Biochemist: The target is the Gll2830 protein from Gloeobacterales: MSPMSSQSSLKPIAGAALIQEWLKAKLSERLKISTEEIDPEETFSSHGLSSAQALILLAQLEEWLDLHLSPTLFWNHPTLVSFSHRIAEEAAGPAHPKPDQGEPRWKR

The starting minibinder is: NKKEEDEEEFRELMKELFPLYEELKRVIKSGDADEEEFEKIIERISGVLSRLEEFRREMRRRRR

The predicted pose of the binder on its target:
């Protein structure tokens, strides 16, 4: 077992856990519930977050992380944990622009 | 051609949503907007999102 000595050029960009904690804090503020009441595996809407509030959070997240994020991400990743993980992948960037960004080209 | 109309309606809603989202981002970044401007943007976004949510529910029903 050797922890990777990851000090070189790894991007110290927010990881999924940090993003999740940030989102929990924002959810707690907006919904007036404790962060302990937030279940990361439930959907944002299950906690009472409206879609407009979700877009506000998305915009705040973009500003915080200096990223471009599609507003459709909430529909594709509707739980706190899946959303946080996807954002962390966006923030880590590219290990490379591998994702098929969406288009099933005709190569299928 | 209801399918094409459904897809076009979705595209029109997204075309409304994206600029409103960009405006929301601008307002948040600048810190300038007063509360009334912020509320107007949120209200417009909420309307578009409500229509998108209904559309998405219809699409789910049509899946096999």
């Amino acid at each position: 077992m050797s922890p990777m000595s990851s000090q070189s050029s790894l991007k110290p960009i927010a990881g999924a856990a940090l993003i999740q904690e940030w989102l929990k804090a924002k959810l707690s503020e907006r919904l007036k519930i404790s962060t302990e009441e937030i279940d990361p595996e439930e959907t944002f809407s299950s906690h009472g977050l409206s879609s407009a509030q979700a877009l506000i959070l998305l915009a705040q997240l973009e500003e915080w992380l200096d990223l471009h994020l599609s507003p459709t991400l909430f529909w594709n990743h509707p739980t706190l944990v899946s959303f946080s993980h996807r954002i962390a992948e966006e923030a880590a960037g590219p290990a490379h622009p591998k994702p098929d960004q969406g288009e099933p080209r005709w190569k299928r | 051609n209801k399918k094409e109309e459904d897809e076009e309606e979705f595209r029109e809603l997204m075309k409304e949503l994206f600029p409103l989202y960009e405006e929301l981002k601008r307002v948040i970044k600048s810190g300038d907007a007063d509360e009334e401007e912020f509320e107007k943007i949120i209200e417009r976004i909420s309307g578009v999102l409500s229509r998108l949510e209904e559309f998405r529910r219809e699409m789910r029903r049509r899946r096999r």

Structural biologist: Every structure and every shift in binding here is a computed prediction, unconfirmed by measurement.

Biochemist: The first step mutates the binder with Y21L, K25E and S46N. Y21 lies against target L55, L58, A59 and P71 and hydrogen-bonds to target E62. K25 forms a salt bridge with E62, and S46 grazes target A52. Would that be an upgrade for binding?

Structural biologist: No, a large predicted downgrade, with no reliable placement on the target. Leucine cannot make tyrosine's hydrogen bond, and E25 probably repels E62, though the effects can't be separated. We keep the starting design.

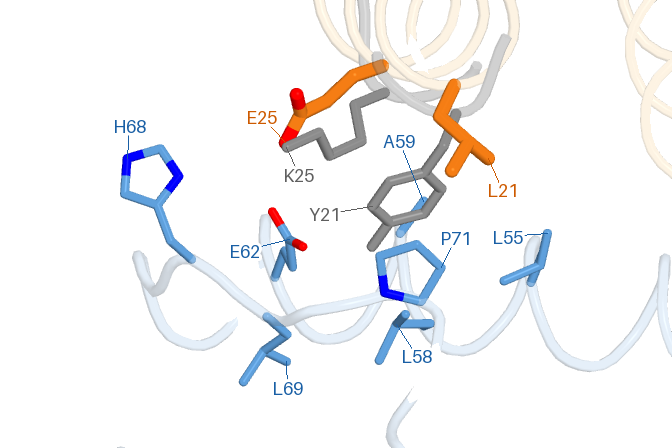
Y21L and K25E overlaid on the earlier pose near target L55, A59, E62 and P71, with old side chains gray, new ones orange and target residues blue. Dashes in these pictures mark polar contacts in a single prediction; only those that persist from model to model count as bonds in the text.

Biochemist: Next, I28M and L49T. I28 touches target Q60, and L49 touches target S51 and L55. What is the outcome for complex formation?

Structural biologist: It is predicted to be favoured, so this becomes the working design. M28 rests on target I56 and A59, T49 keeps S51, and binder M14 and F18 gain target T72. Flexible methionine may fit that nonpolar patch better, while threonine may suit the polar serine.

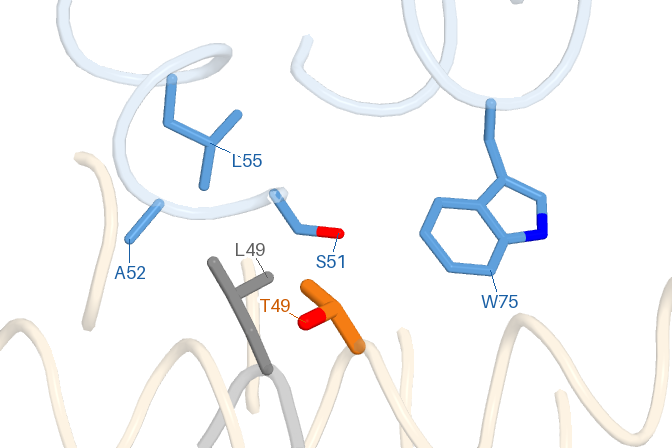
L49T beside target S51, A52, L55 and W75.

Biochemist: E53 hydrogen-bonds to target S51, and R56 leans on target W75. Would E53D with R56M hurt how the binder sticks?

Structural biologist: No, it should help, and both carry forward. D53 keeps the hydrogen bond, while M56 only brushes W75. The shorter acid may bond with less loss of freedom, but the contacts don't clearly explain the gain.

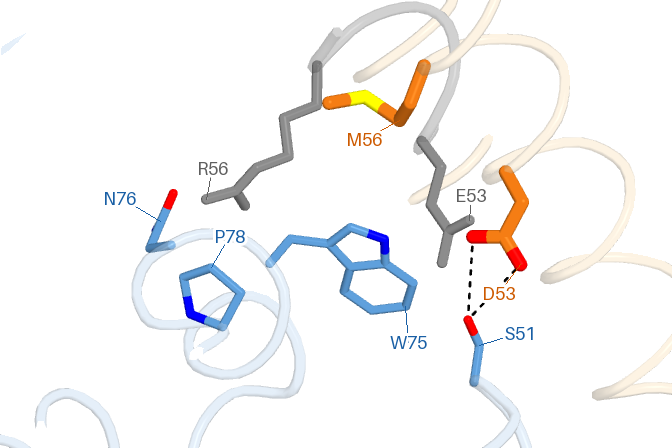
E53D and R56M near target S51, W75 and N76.

Biochemist: Do K3L and E16K reduce binding? Neither position has a steady target contact.

Structural biologist: No, predicted binding holds. The new side chains make no lasting contact either, and the working design stays.

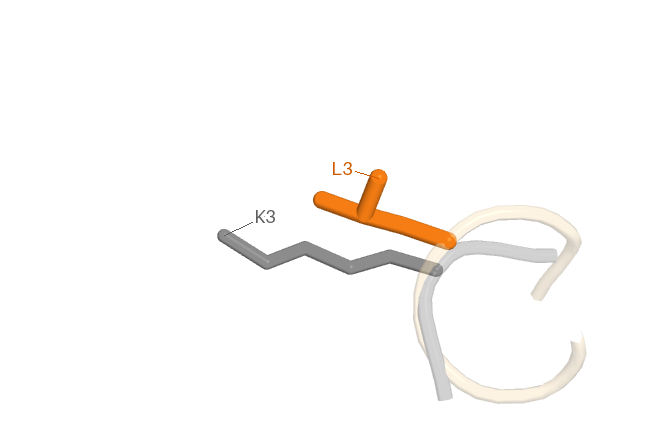
K3L, with no target residue close enough to draw.

Biochemist: K25 touches target A59 and pairs with E62, while L52 touches target W75. After K25H and L52I, is binding more or less avid?

Structural biologist: Apparently neither in the prediction, so we keep neither. H25 hydrogen-bonds to E62, perhaps standing in for the salt bridge, and I52 still meets W75.

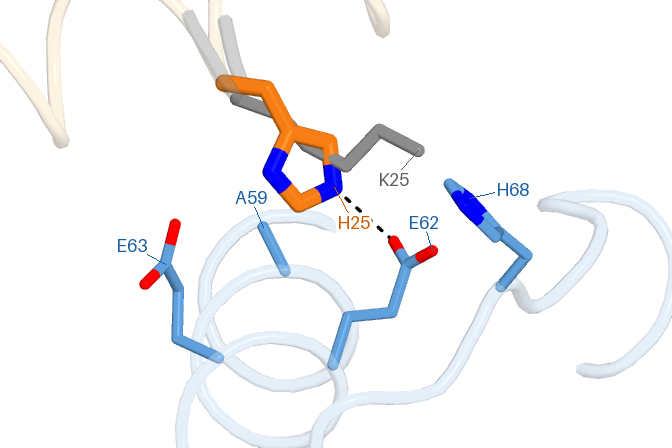
K25H near target A59, E62 and E63.

Biochemist: Suppose we swap in F18H and M59I. F18 sits on target P71 and T72, and M59 has no steady partner. An upgrade?

Structural biologist: Yes, a predicted upgrade, and both stay. H18 just skims P71, but I59 meets target W106. Binder F10 also reaches W106, and binder E7 reaches target K107. Nonpolar contact with this second tryptophan plausibly helps, though neither mutation is tested alone.

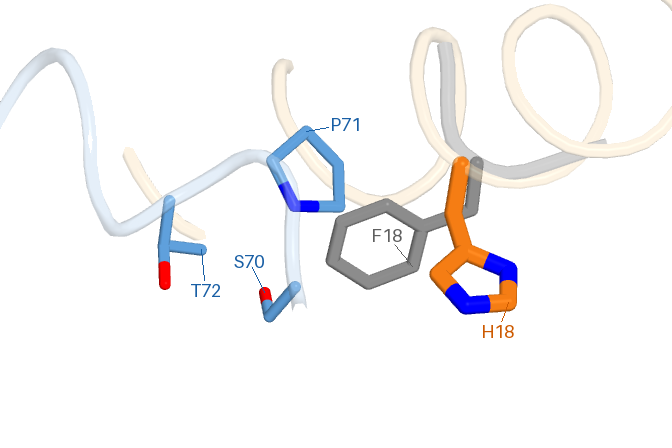
F18H beside target S70, P71 and T72.

Biochemist: Now L17F and I59V. L17 touches target L55 and W75, and I59 touches W106. What happens to complex formation?

Structural biologist: It is predicted to be strongly disfavoured, so both are dropped. F17 keeps its neighbours and adds target P71, but V59 hardly reaches W106, and binder F55 and R63 lose that tryptophan. The ring may crowd the interface, or valine may be too short.

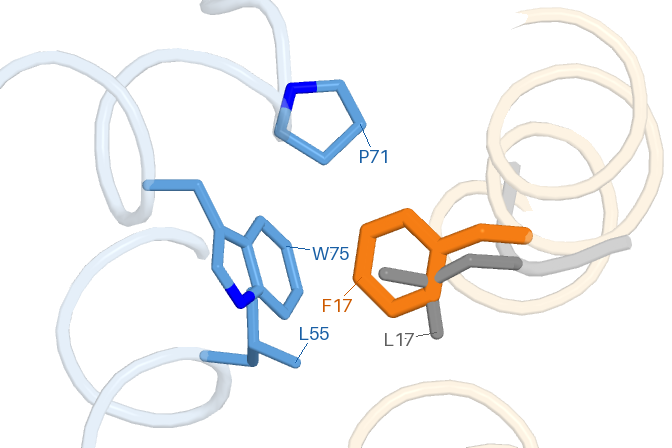
L17F among target L55, P71 and W75.

Biochemist: Would E22R, K29R and R64Q hurt? E22 grazes target H68, K29 grazes target E63, and R64 has no steady partner.

Structural biologist: No, they should help, and all join the working design. R29 forms a salt bridge with E63, while R22 and Q64 make no lasting contact. Arginine's reach toward the acid is the likeliest reason.

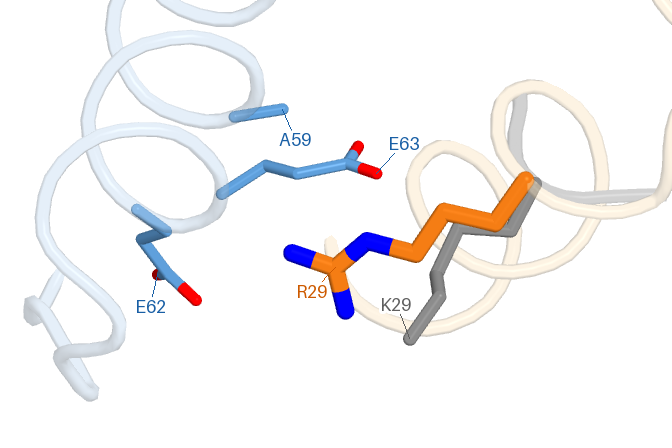
K29R near target A59, E62 and E63.

Biochemist: Do A33S and E36R, both off the interface, reduce binding?

Structural biologist: No, modelled binding holds. Neither new residue engages the target, and neither is kept.

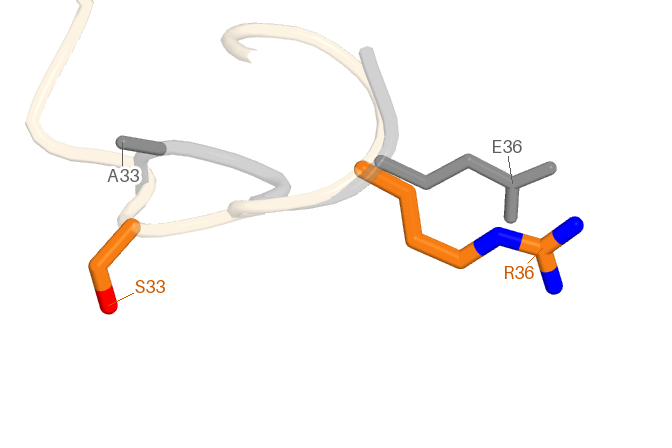
A33S and E36R, with no target residue near enough to show.

Biochemist: I42 touches target I56, and I45 touches target A52. More or less avid after I42V and I45L?

Structural biologist: Binding looks unchanged in the model, so the working design stands. V42 lightly touches A52 and I56, and L45 grazes A52 and L55. This edge seems to tolerate looser packing.

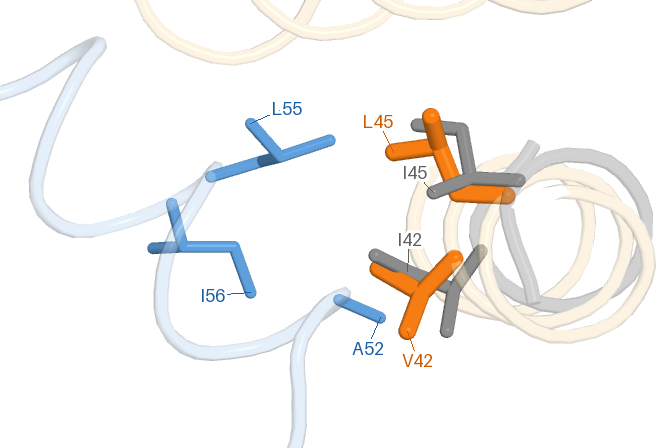
I45L and I42V facing target A52, L55 and I56.

Biochemist: Take E7M, F10G and G47V. E7 brushes target W106 and K107, F10 nestles against target T72, W75 and W106, and G47 has no partner. An upgrade?

Structural biologist: No, a predicted downgrade, and we discard it. None of the new residues holds the target. Binder M56 gains W75, but M14 loses it, and I59 and R63 lose W106. Removing the phenyl ring probably loosens this cluster.

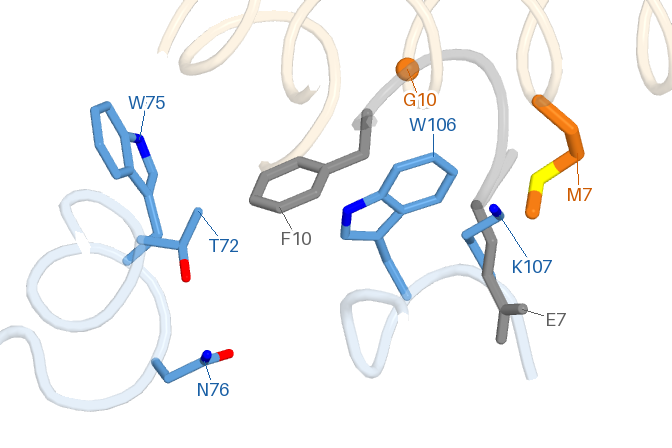
F10G and E7M near target T72, W75, W106 and K107.

Biochemist: What about complex formation with F10Y and Y21D? F10 spans both target tryptophans and T72. Y21 covers the target's L55 patch and hydrogen-bonds to E62 and the A59 backbone.

Structural biologist: It is predicted to be strongly disfavoured, so neither stays. Y10 retains only W106 and D21 only P71, although binder K25 gains a hydrogen bond to the target's L69 backbone. Aspartate likely leaves the nonpolar patch uncovered and puts negative charge near E62. Y10's added hydroxyl may contribute too.

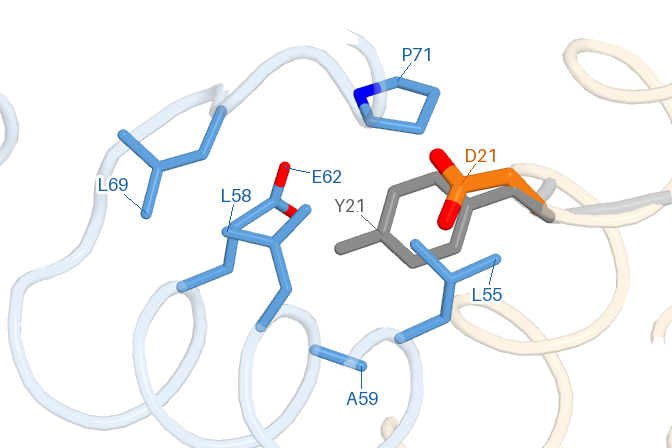
Y21D facing target L55, L58, A59, E62 and P71.

Biochemist: Would G31P, in the binder's loop, and E54R, on its second helix, hurt? Neither site engages the target.

Structural biologist: No, the prediction shows no real effect. Both remain out of contact, and we leave them out.

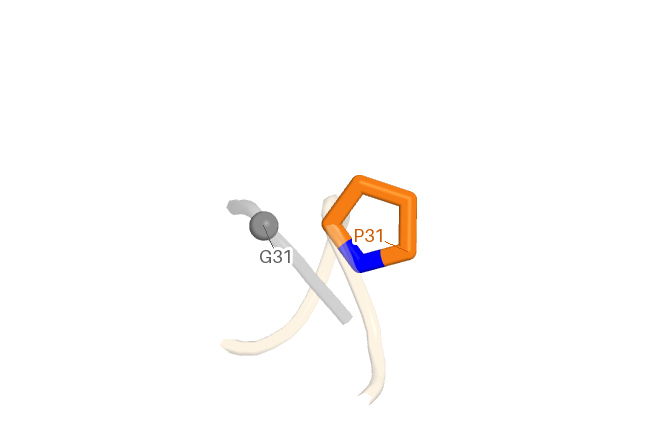
G31P, with no target residue within drawing range.

Biochemist: L17 touches target L55, P71 and W75, and L52 also touches W75. Do L17T and L52A reduce binding?

Structural biologist: Yes, predicted binding falls sharply, so both leucines stay. T17 loses L55, though both new residues still reach W75. Smaller side chains probably underfill the hydrophobic centre.

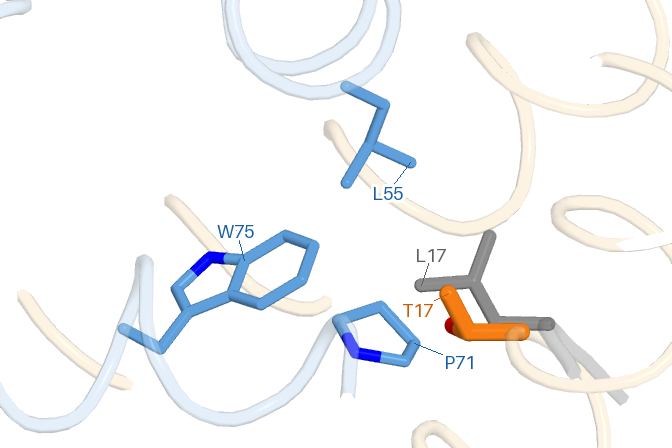
L17T among target L55, P71 and W75.

Biochemist: Now I42V with R60A. I42 touches target I56, and R60 has no steady partner. More or less avid?

Structural biologist: Neither, the model suggests, and the working design is unchanged. V42 only skims I56 and A60 makes no contact, so the isoleucine's extra carbon again seems dispensable.

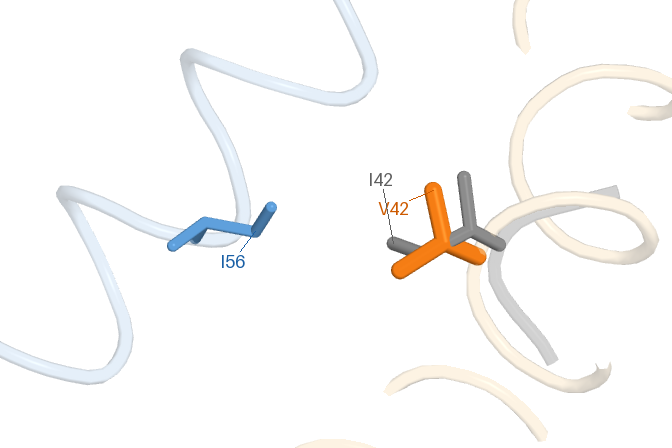
I42V beside target I56.

Biochemist: Suppose I42V comes with F10L, giving up some contact with target I56 and the ring against T72, W75 and W106. An upgrade?

Structural biologist: No, a predicted downgrade, so it is dropped. V42 still grazes I56, but L10 makes no steady contact, and binder M56, I59 and R63 lose W106. Since I42V is tolerated in other pairings, F10L is the likely cause. Leucine apparently can't replace a flat ring here.

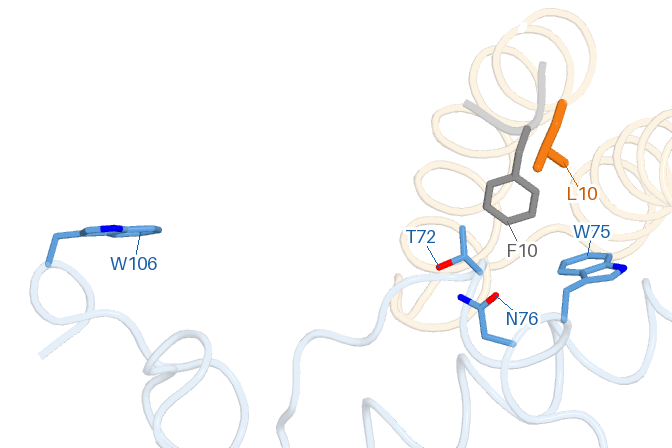
F10L near target T72, W75 and W106.

Biochemist: Next, M14Q, L17N and R29M. M14 touches target T72 and W75, L17 touches L55, P71 and W75, and R29 pairs with E63. How does complex formation fare?

Structural biologist: It is predicted to be strongly disfavoured, with no trustworthy bound arrangement, and none is kept. Polar amides probably suit the hydrophobic centre poorly, and methionine cannot form the salt bridge.

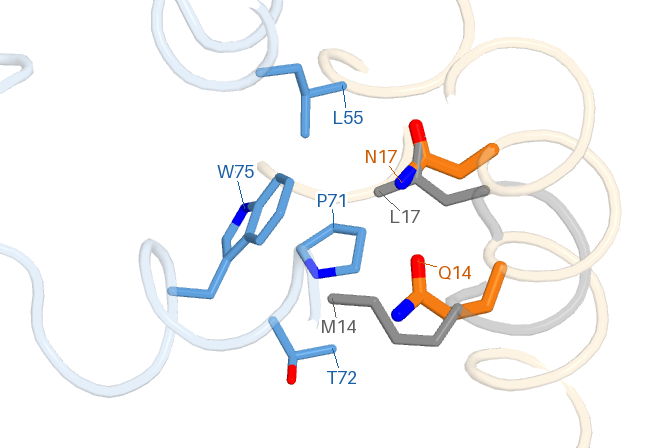
L17N and M14Q near target L55, P71, T72 and W75.

Biochemist: Would L24P, R29Y and T49I hurt? L24 lies on target L55 and I56, R29 pairs with E63, and T49 touches S51 and W75.

Structural biologist: Yes, they're predicted to hurt badly, leaving the binder's position uncertain, so we keep none. Proline likely disrupts the first helix and tyrosine forfeits the charge pair. T49I can't be judged separately.

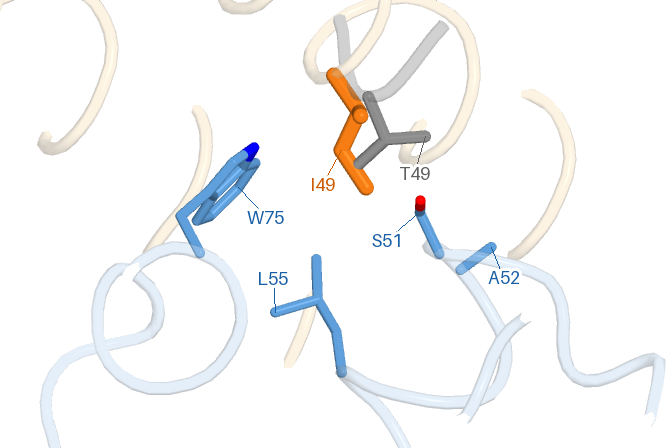
T49I beside target S51, A52, L55 and W75.

Biochemist: Do F10G and R63A reduce binding? F10 meets target T72, W75 and W106. R63 rests on W106 and hydrogen-bonds to the backbone of target W106 and R108.

Structural biologist: Yes, greatly, in the prediction, so both are rejected. G10 scarcely reaches W106, A63 has no partner, and binder M14 loses W75. The pair probably removes much of the grip on the target's C-terminal end.

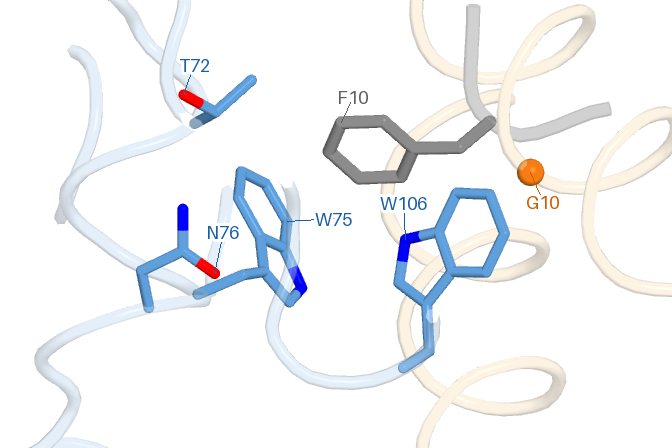
F10G near target T72, W75 and W106.

Biochemist: Which design is best overall?

Structural biologist: The one carrying F18H, E22R, I28M, K29R, L49T, E53D, R56M, M59I and R64Q. It has a confidently modelled interface and is predicted to bind far better than the start: NKKEEDEEEFRELMKELHPLYRELKRVMRSGDADEEEFEKIIERISGVTSRLDEFMREIRRRRQ

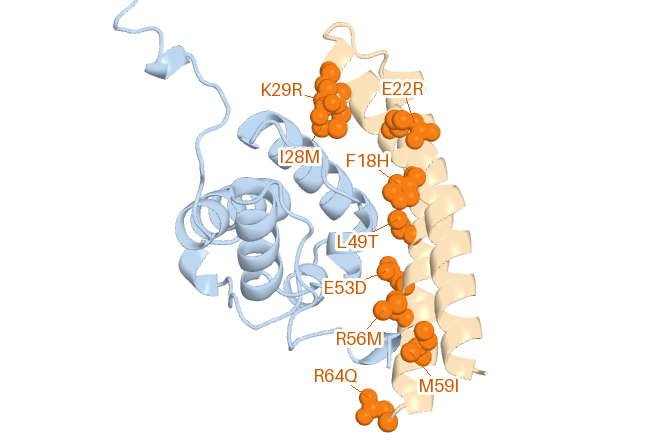
The final complex, with the target pale blue, the binder pale orange and side chains that differ from the start as orange spheres.

Biochemist: So what does this target want from a binder?

Structural biologist: The predictions favour a nonpolar face over target L55, I56, A59, P71 and W75, supplied by binder M14, L17, L24, M28 and L52. Binder Y21 adds a ring that also hydrogen-bonds to target E62. F10 spans target W75 and W106, with M56, I59 and R63 also holding W106. Around the rim, they favour positive or hydrogen-bonding partners for target E62 and E63, such as K25 and R29, and short polar T49 and D53 by target S51.

Judging mostly from combined mutations, they disfavour replacing F10 or Y21, putting bulkier or polar residues at binder position 17, placing acids near target E62, and introducing proline into the first helix. Binder positions 42 and 45 tolerate similar aliphatic residues, and changes confined to positions away from the target make little predicted difference.